A binder at this site on dTDP-4-dehydrorhamnose 3,5-epimerase has a mixed surface to satisfy. Strands and loops present hydrophobic side chains next to charged and polar groups, so covering the greasy parts also displaces water from atoms that then need new partners.

The target sequence is: MTDKFRKIPTDLDGVTLIEPVVLSDGRGFFFESYNKREFEKIGIYTEYVQDNHSASEKGVIRGLHFQKKHPQEKLVRVVRGSIFDVVVDLRSNSPGFGRSAGVTLSAAGATIHIPAGFAHGFLALEENTHVLYKTSEFYYPEHDAGILWNDPQLKIHWPLEEYGIQKPIVSEKDRQLPRLSEIEPPFTFGGNQP

The starting binder, a nanobody of 121 residues, is: EVQLVESGGGVVQPGGSLRLSCAASGFKFSLNIMYWYRQAAGIERELIASIDVFGDTNYVKSVKGRFTISRDNSENTMYLQMNSLRAEDTGLYYCATNPGRYKLNLPPLHWGQGTLVTVSS

Co-folded model of the target and the binder:
Amino acid sequence: MTDKFRKIPTDLDGVTLIEPVVLSDGRGFFFESYNKREFEKIGIYTEYVQDNHSASEKGVIRGLHFQKKHPQEKLVRVVRGSIFDVVVDLRSNSPGFGRSAGVTLSAAGATIHIPAGFAHGFLALEENTHVLYKTSEFYYPEHDAGILWNDPQLKIHWPLEEYGIQKPIVSEKDRQLPRLSEIEPPFTFGGNQP
Amino acid sequence: EVQLVESGGGVVQPGGSLRLSCAASGFKFSLNIMYWYRQAAGIERELIASIDVFGDTNYVKSVKGRFTISRDNSENTMYLQMNSLRAEDTGLYYCATNPGRYKLNLPPLHWGQGTLVTVSS
Repeated sequence: MTDKFRKIPTDLDGVTLIEPVVLSDGRGFFFESYNKREFEKIGIYTEYVQDNHSASEKGVIRGLHFQKKHPQEKLVRVVRGSIFDVVVDLRSNSPGFGRSAGVTLSAAGATIHIPAGFAHGFLALEENTHVLYKTSEFYYPEHDAGILWNDPQLKIHWPLEEYGIQKPIVSEKDRQLPRLSEIEPPFTFGGNQP
Repeated sequence: EVQLVESGGGVVQPGGSLRLSCAASGFKFSLNIMYWYRQAAGIERELIASIDVFGDTNYVKSVKGRFTISRDNSENTMYLQMNSLRAEDTGLYYCATNPGRYKLNLPPLHWGQGTLVTVSS
């Protein structure tokens, strides 16, 4: 049986990239973007209950978001365009607590697998960028939360100048999110209690 | 190994045209967004055009309508057709791509060596 997905670790515990096998010819490309049997072979047994789809102009930053109760594991992939995807470990007592990682994702490229307990956001690097992601828990707006996208403690380098972006476009809600130092850590490493 | 080799630069008068080429190897060219950047003397490199896996193109305002990016996936080659050239278009032109690698807190762009375009009367 030929492996259809390759798991690539990142510097953050539990955060991995999943590279699909992409078949291409003169008509375009085809790949399985998700396959339950194949994902189980690489250790992902999660039941995903909701798919979300966003479209963003170049220079839009969304995030950094998490859901305090009913925390979400995510599979994030780009359907069109590209993003700089950012995750931040919010699990107190984790070896990575407060650390960030960034990765560029594009259409026909890797999916990022983000465990529950991380904040997530991205910068759209191209016009008309479409992101599709699966979540392990339904959306509960009363539990929606986040941390400030440009919190200096996080040391995130958003590649604005590299992509010709003068000023990011950030929603009023996301501009008003607290810094990490201003919140109680919302999760505990190893603390996913029933 | 990822390699990007630009060619087609030269000296041209204002109003003239040039066609740049970027020969690519060492990655799946047809599955990657490709970029053109330019660098004038004393200035940081700036993104000027991109073409995605679907053939959709984007341009910065200063070149839109004058420059056309295209790709030939069968030849692993990207092109930049530059028309109505101006003195301010003078600079070193680079192709770039993200060949599917990642870097913490930095996008992993790979660059060619550049090809020089001089627009002078």

All structures and binding effects here are computed, not measured. Numbering runs sequentially along each chain rather than by an antibody scheme. Each step edits the baseline, meaning the best binder so far.

Step 1, G100Q, brings a large predicted improvement over the starting design and becomes the baseline. This CDR3 glutamine holds no steady contact, so its effect seems indirect, perhaps restraining a loop that glycine leaves flexible. Nearby, binder Tyr102 gains packing against target Glu19 and Ala110, and binder Asn105 against target Ala101, while binder Leu104 leaves target Asp11.

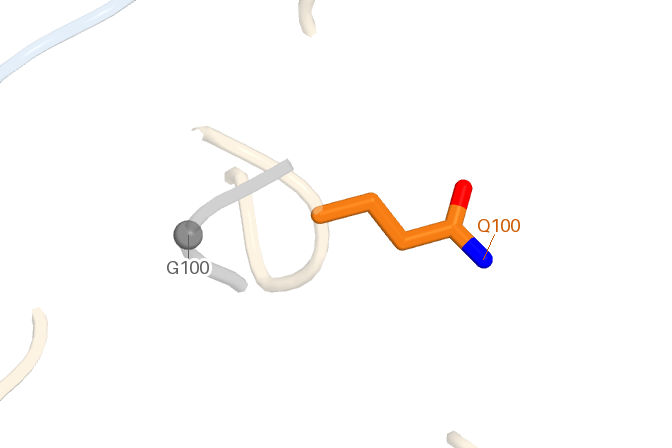
G100Q, with the old binder laid onto the new pose: old side chain gray, new orange, and target residues blue, though none is near enough to draw here. Dashes in these pictures mark polar contacts in a single prediction; a bond that most other predictions lack is treated as absent in the text.

In step 2, S30D/L104G is predicted to weaken binding and is dropped. Asp30 in CDR1 gains a hydrogen bond to target Ser24, but glycine gives up the packing of CDR3 Leu104 against target Thr10, Leu12, Ala101 and Val103. The lost hydrophobic contact plausibly outweighs the new bond.

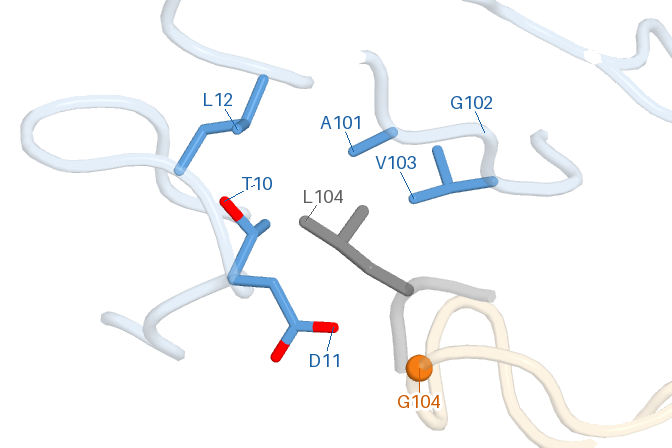
L104G beside target Thr10, Leu12, Ala101 and Val103.

Step 3, K28T/S30L/L31T/L104M, points to a predicted affinity loss, so the baseline stands. In CDR1, Thr28 makes no lasting contact, while Leu30 meets target Ser24 and binder Thr31 meets target Val22 and Ala108. Binder Met104 only grazes the target, suggesting that flexible methionine fits less snugly than branched leucine, though the edits are not separated.

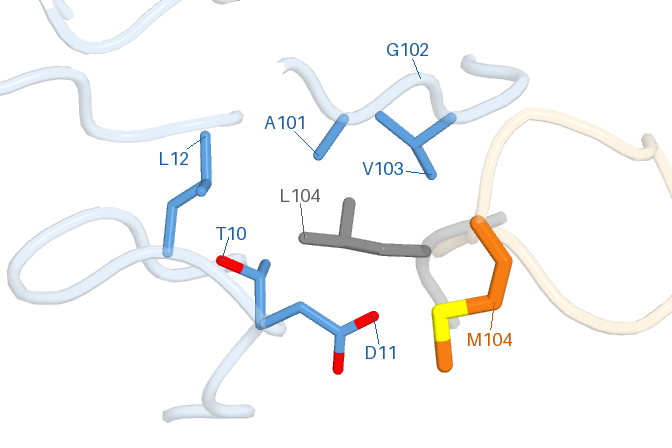
L104M with target Thr10, Asp11, Leu12 and Gly102.

With step 4, F29I/S30I/V53I/N98D, modelled binding goes down sharply. The new CDR1 isoleucines make little or no contact, and Ile53 in CDR2 rests against target Phe29 and Ala107. In CDR3, Asp98 loses the hydrogen bond that asparagine makes to target Thr104. Replacing an amide with a charged group that cannot donate such a bond may be the main cost.

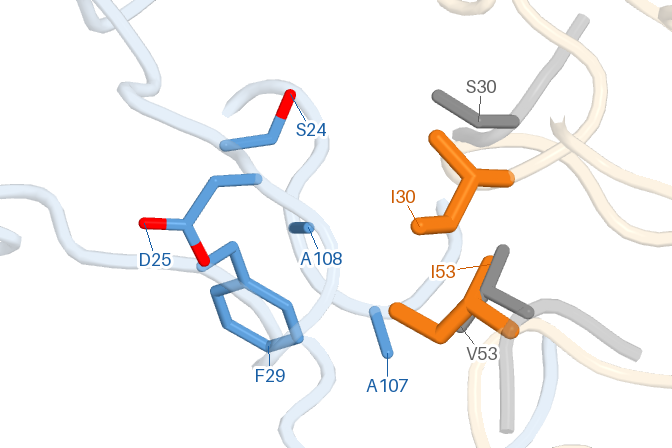
V53I and S30I near target Ser24, Asp25, Phe29 and Ala107.

Step 5, R101G/K103L, gives a large predicted decline from the baseline. Neither original CDR3 residue holds a steady contact, and the variant cannot be placed reliably on the target, so contacts do not explain the result. Altered loop shape or lost positive charge could contribute.

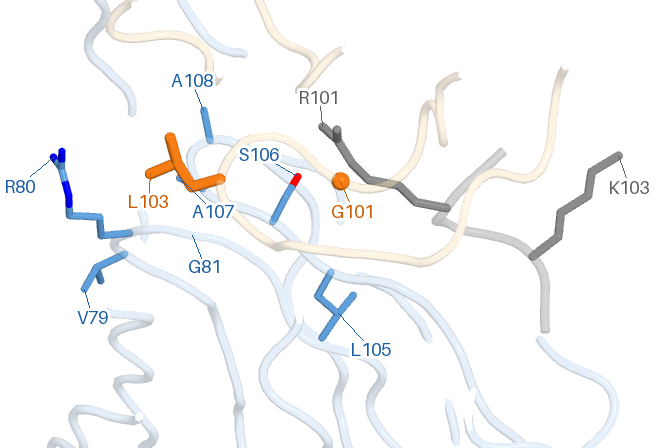
R101G and K103L laid onto the earlier pose, with target Val79 to Gly81 and Leu105 to Ala108.

In step 6, N105R is predicted to weaken binding greatly. Asn105 in CDR3 lies against target Ala101 and hydrogen bonds to the backbone of target Gly102 through both its own backbone and its side chain. Arginine exchanges all this for a bond to the backbone of target Ser100. A short amide appears to match this strand much better than a long, charged group.

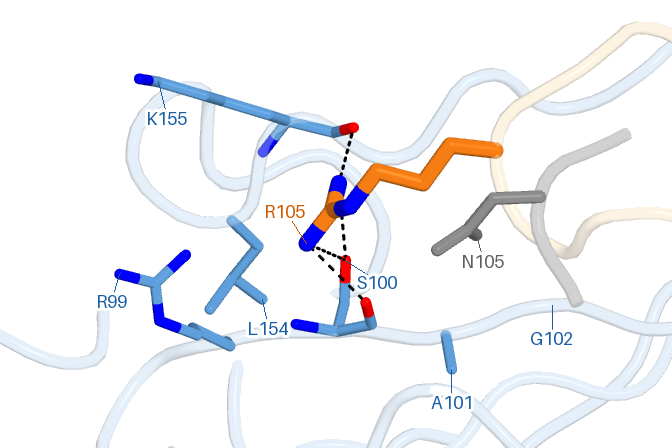
N105R beside target Ser100, Ala101 and Gly102.

Step 7, F54D/R101Y, signals a large predicted affinity loss. In the baseline, CDR2 Phe54 lies against target Phe29 and Arg80, the kind of aromatic and cationic neighbors that suit a ring. Aspartate would supply little of that surface, but the variant has no dependable pose, and the edit at position 101 may share the blame.

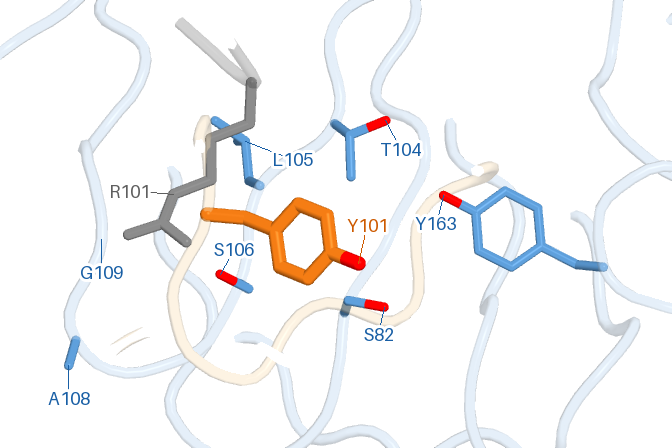
R101Y laid onto the earlier pose, near target Ser82, Thr104, Ser106 and Tyr163.

With step 8, F54L/N58D, computed binding goes down. Binder Leu54 keeps contact with target Phe29 but loses target Arg80. Also in CDR2, Asp58 puts a negative charge near target Glu127, which the neutral asparagine only brushes. Reduced packing and repulsion are both plausible costs.

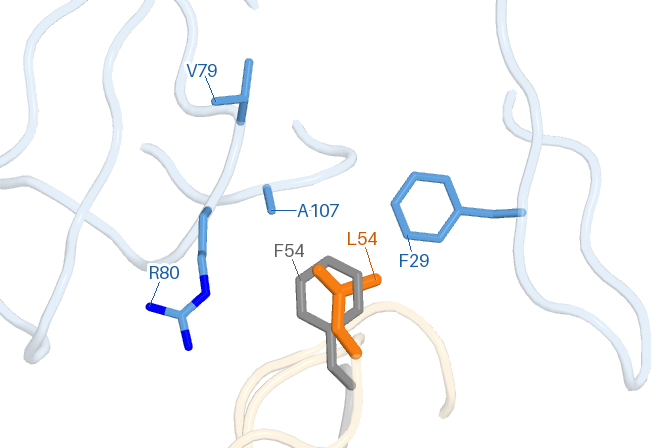
F54L with target Phe29, Val79, Arg80 and Ala107.

Step 9, L31I/Y35L/D56G/R101Y, shows a steep predicted decline from the baseline. No reliable pose emerges, so only the contacts at risk can be described. Binder Leu31 covers target Val22, and binder Asp56 forms a salt bridge with target Arg80. Tyr35 in CDR1 hydrogen bonds to target Glu126 and leans on target Tyr163. Glycine and leucine lack the side-chain groups for those polar interactions.

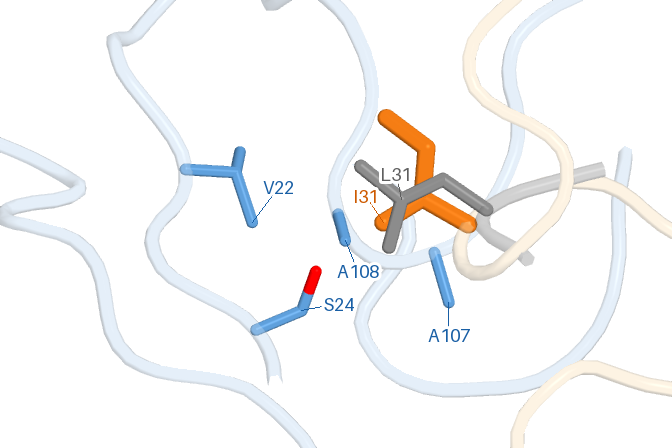
L31I near target Val22, Ser24, Ala107 and Ala108.

In step 10, V53I is predicted to leave binding about as it is, and is not kept. The larger side chain turns a glancing contact with target Phe29 and Ala107 into packing. However, binder Tyr102 loses target Glu19 and binder Pro108 loses target Pro159. A closer local fit need not improve the whole interface.

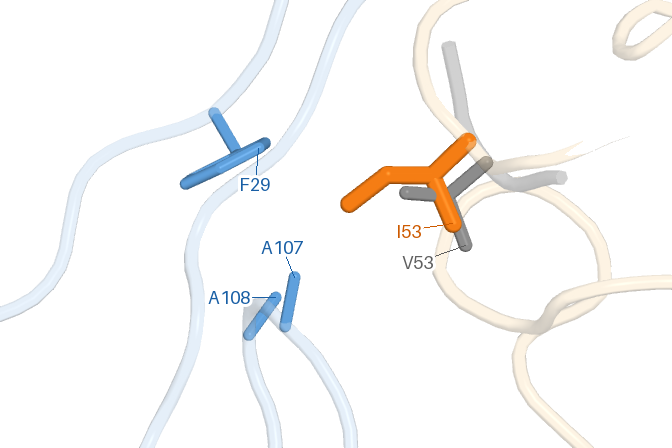
V53I beside target Phe29, Ala107 and Ala108.

Step 11, Y35L/N105H, points to a large predicted affinity loss. It removes both the hydroxyl that bonds to target Glu126 and the amide that bonds to target Gly102. With the variant's placement uncertain, the cost cannot be divided between them.

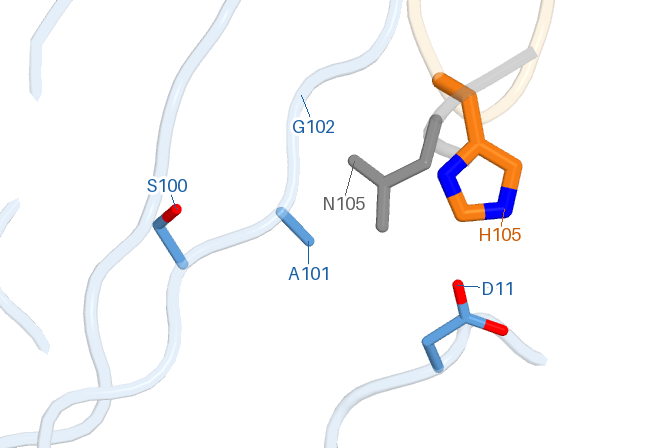
N105H with target Asp11, Ser100, Ala101 and Gly102.

With step 12, V53I/N98H/P99A/Y102R, predicted binding goes up, and all four edits enter the baseline. Binder His98 still lies against target Thr104, but trades the hydrogen bond there for bonds and packing with target Ser82 and Tyr163. Binder Arg102 keeps target Ile8 and forms a salt bridge with target Glu19, giving up tyrosine's broader packing. Binder Ile53 meets target Phe29, while binder Ala99 has no stable partner. Histidine's polar ring seems suited to its hydroxyl-rich surroundings, but no edit can take sole credit.

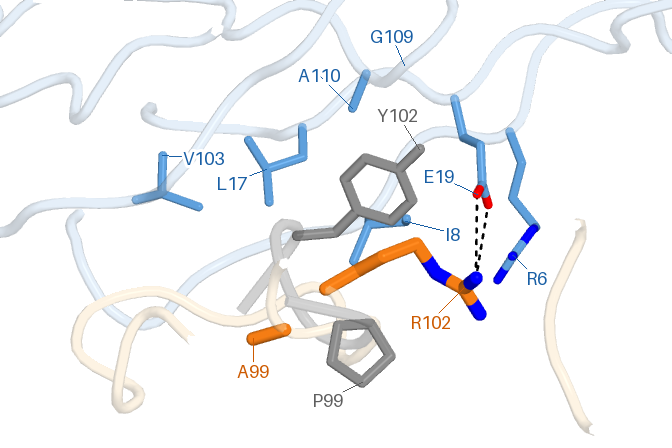
Y102R and P99A with target Ile8, Leu17, Glu19 and Ala110.

Step 13, K28D/N32H/H98D/L106E, brings a large predicted decline from this new baseline. Binder Asp28 bonds to target Ser24, while binder His32 and Glu106 find no steady partner. Binder Asp98 bonds to target Ser106 but loses the histidine's contacts. As in step 4, aspartate at position 98 accompanies a heavy loss, again alongside other edits.

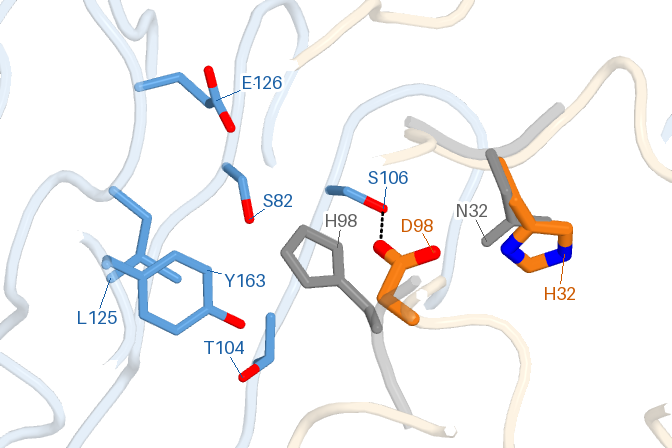
H98D and N32H near target Ser82, Thr104, Ser106, Glu126 and Tyr163.

In step 14, S30I/A99P/N105S/P107D is expected to weaken binding greatly. Binder Ser105 keeps the backbone pairing with target Gly102 but not the side-chain bond, perhaps because serine is too short. The other edited residues make little or no contact. The pose also shifts, with binder His98 leaving target Ser82 and binder Arg102 leaving target Ile8, so the cause may be spread out.

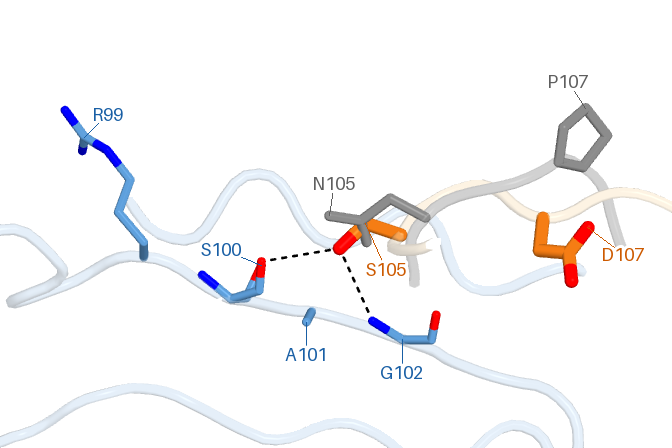
N105S and P107D with target Arg99 to Gly102.

Step 15, H98N/R102Y, signals a predicted affinity loss. Binder Tyr102 gives up the salt bridge to cover target Ile8, Leu17 and Ala110, and bonds to that alanine's backbone. Binder Asn98 retains only packing against target Thr104, so losing histidine's reach to target Ser82 and Tyr163 is a possible cause.

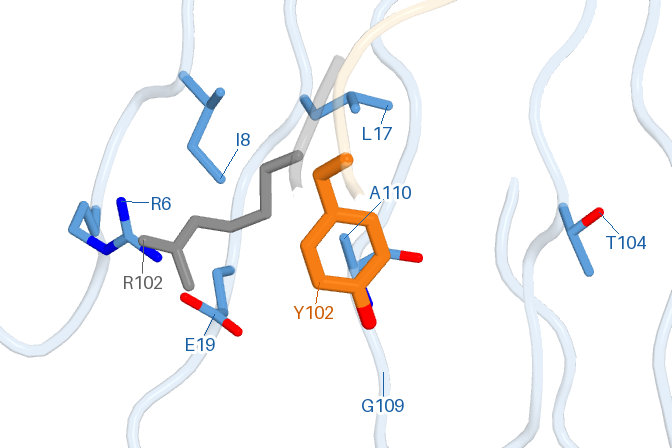
R102Y beside target Ile8, Leu17, Glu19 and Ala110.

With step 16, S30R/R102Y, modelled binding goes up, and both edits are carried forward. Binder Arg30 reaches the backbone of target Asp25 with a hydrogen bond, whereas serine only skims target Ser24. Binder Tyr102 makes the same contacts as in step 15. Binder His98 switches from target Ser82 to Ser106, and binder Gln100 bonds to the backbone of target Ala108. Since both steps contain R102Y, their difference lies with binder Arg30, His98 or both.

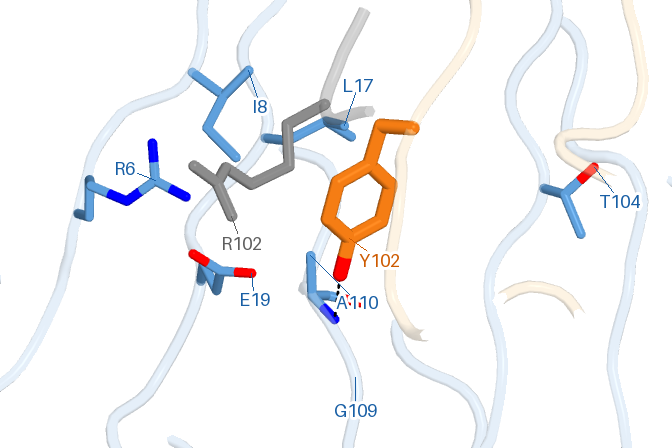
R102Y among target Ile8, Leu17, Glu19, Gly109 and Ala110.

Step 17, L104Y/P107M, gives a large predicted decline from the baseline. Binder Tyr104 loses leucine's packing against target Thr10 and Asp11. Binder Met107 meets target Thr104 instead of proline's partners, target Pro159, Glu162 and Tyr163. Binder Tyr35 and His98 also lose contacts, suggesting that the bulkier pair disturbs the wider fit.

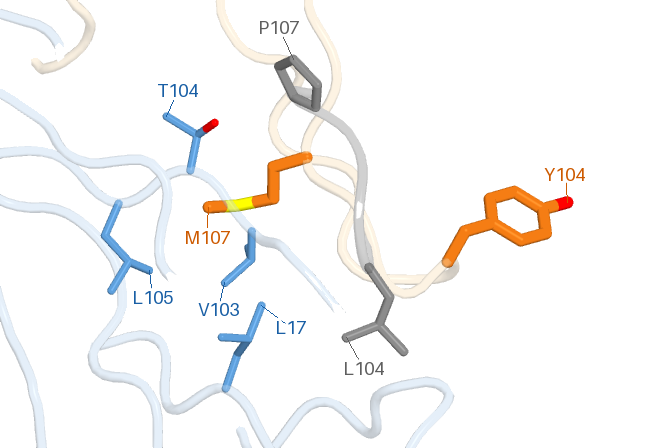
L104Y and P107M, with the old binder laid onto the new pose, near target Leu17, Val103, Thr104 and Leu105.

The best design overall comes from step 16 and carries S30R/V53I/N98H/P99A/G100Q relative to the start. It is predicted to bind far better than the starting design, with a confidently modelled interface.

Its sequence is: EVQLVESGGGVVQPGGSLRLSCAASGFKFRLNIMYWYRQAAGIERELIASIDIFGDTNYVKSVKGRFTISRDNSENTMYLQMNSLRAEDTGLYYCATHAQRYKLNLPPLHWGQGTLVTVSS

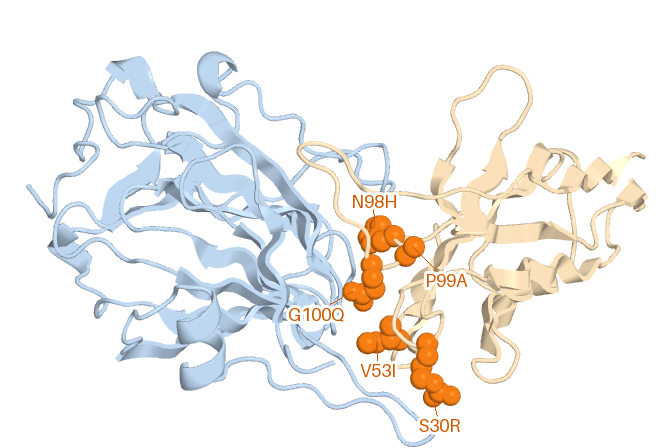
The whole final complex, with the target pale blue, the binder pale orange and side chains that differ from the start as orange spheres.

For this target, the predictions favor a CDR3 that combines hydrophobic packing with well-placed hydrogen bonds. Single edits support glutamine over glycine at binder position 100, and asparagine over arginine at 105, opposite target Gly102. Combined edits suggest histidine at 98 near target Tyr163, leucine at 104 against target Thr10, and proline at 107. Binder Tyr102 covers target Ile8 and Leu17, although arginine is also accommodated there.

Elsewhere, the favored binder offers Arg30 to the backbone of target Asp25 and surrounds target Phe29 with its hydrophobic Leu31, Ile53 and Phe54. It pairs its Asp56 with target Arg80 and its Tyr35 hydroxyl with target Glu126, while framework Tyr37 and Leu47 meet target Glu162 and Tyr163. The predictions disfavor variants with aspartate at binder positions 54, 58 or 98, or with Tyr35, Leu104 or Asn105 replaced, though most of that evidence comes from grouped edits. Every variant replacing binder Arg101 also fares much worse, so a residue without steady contacts should not be assumed free to change.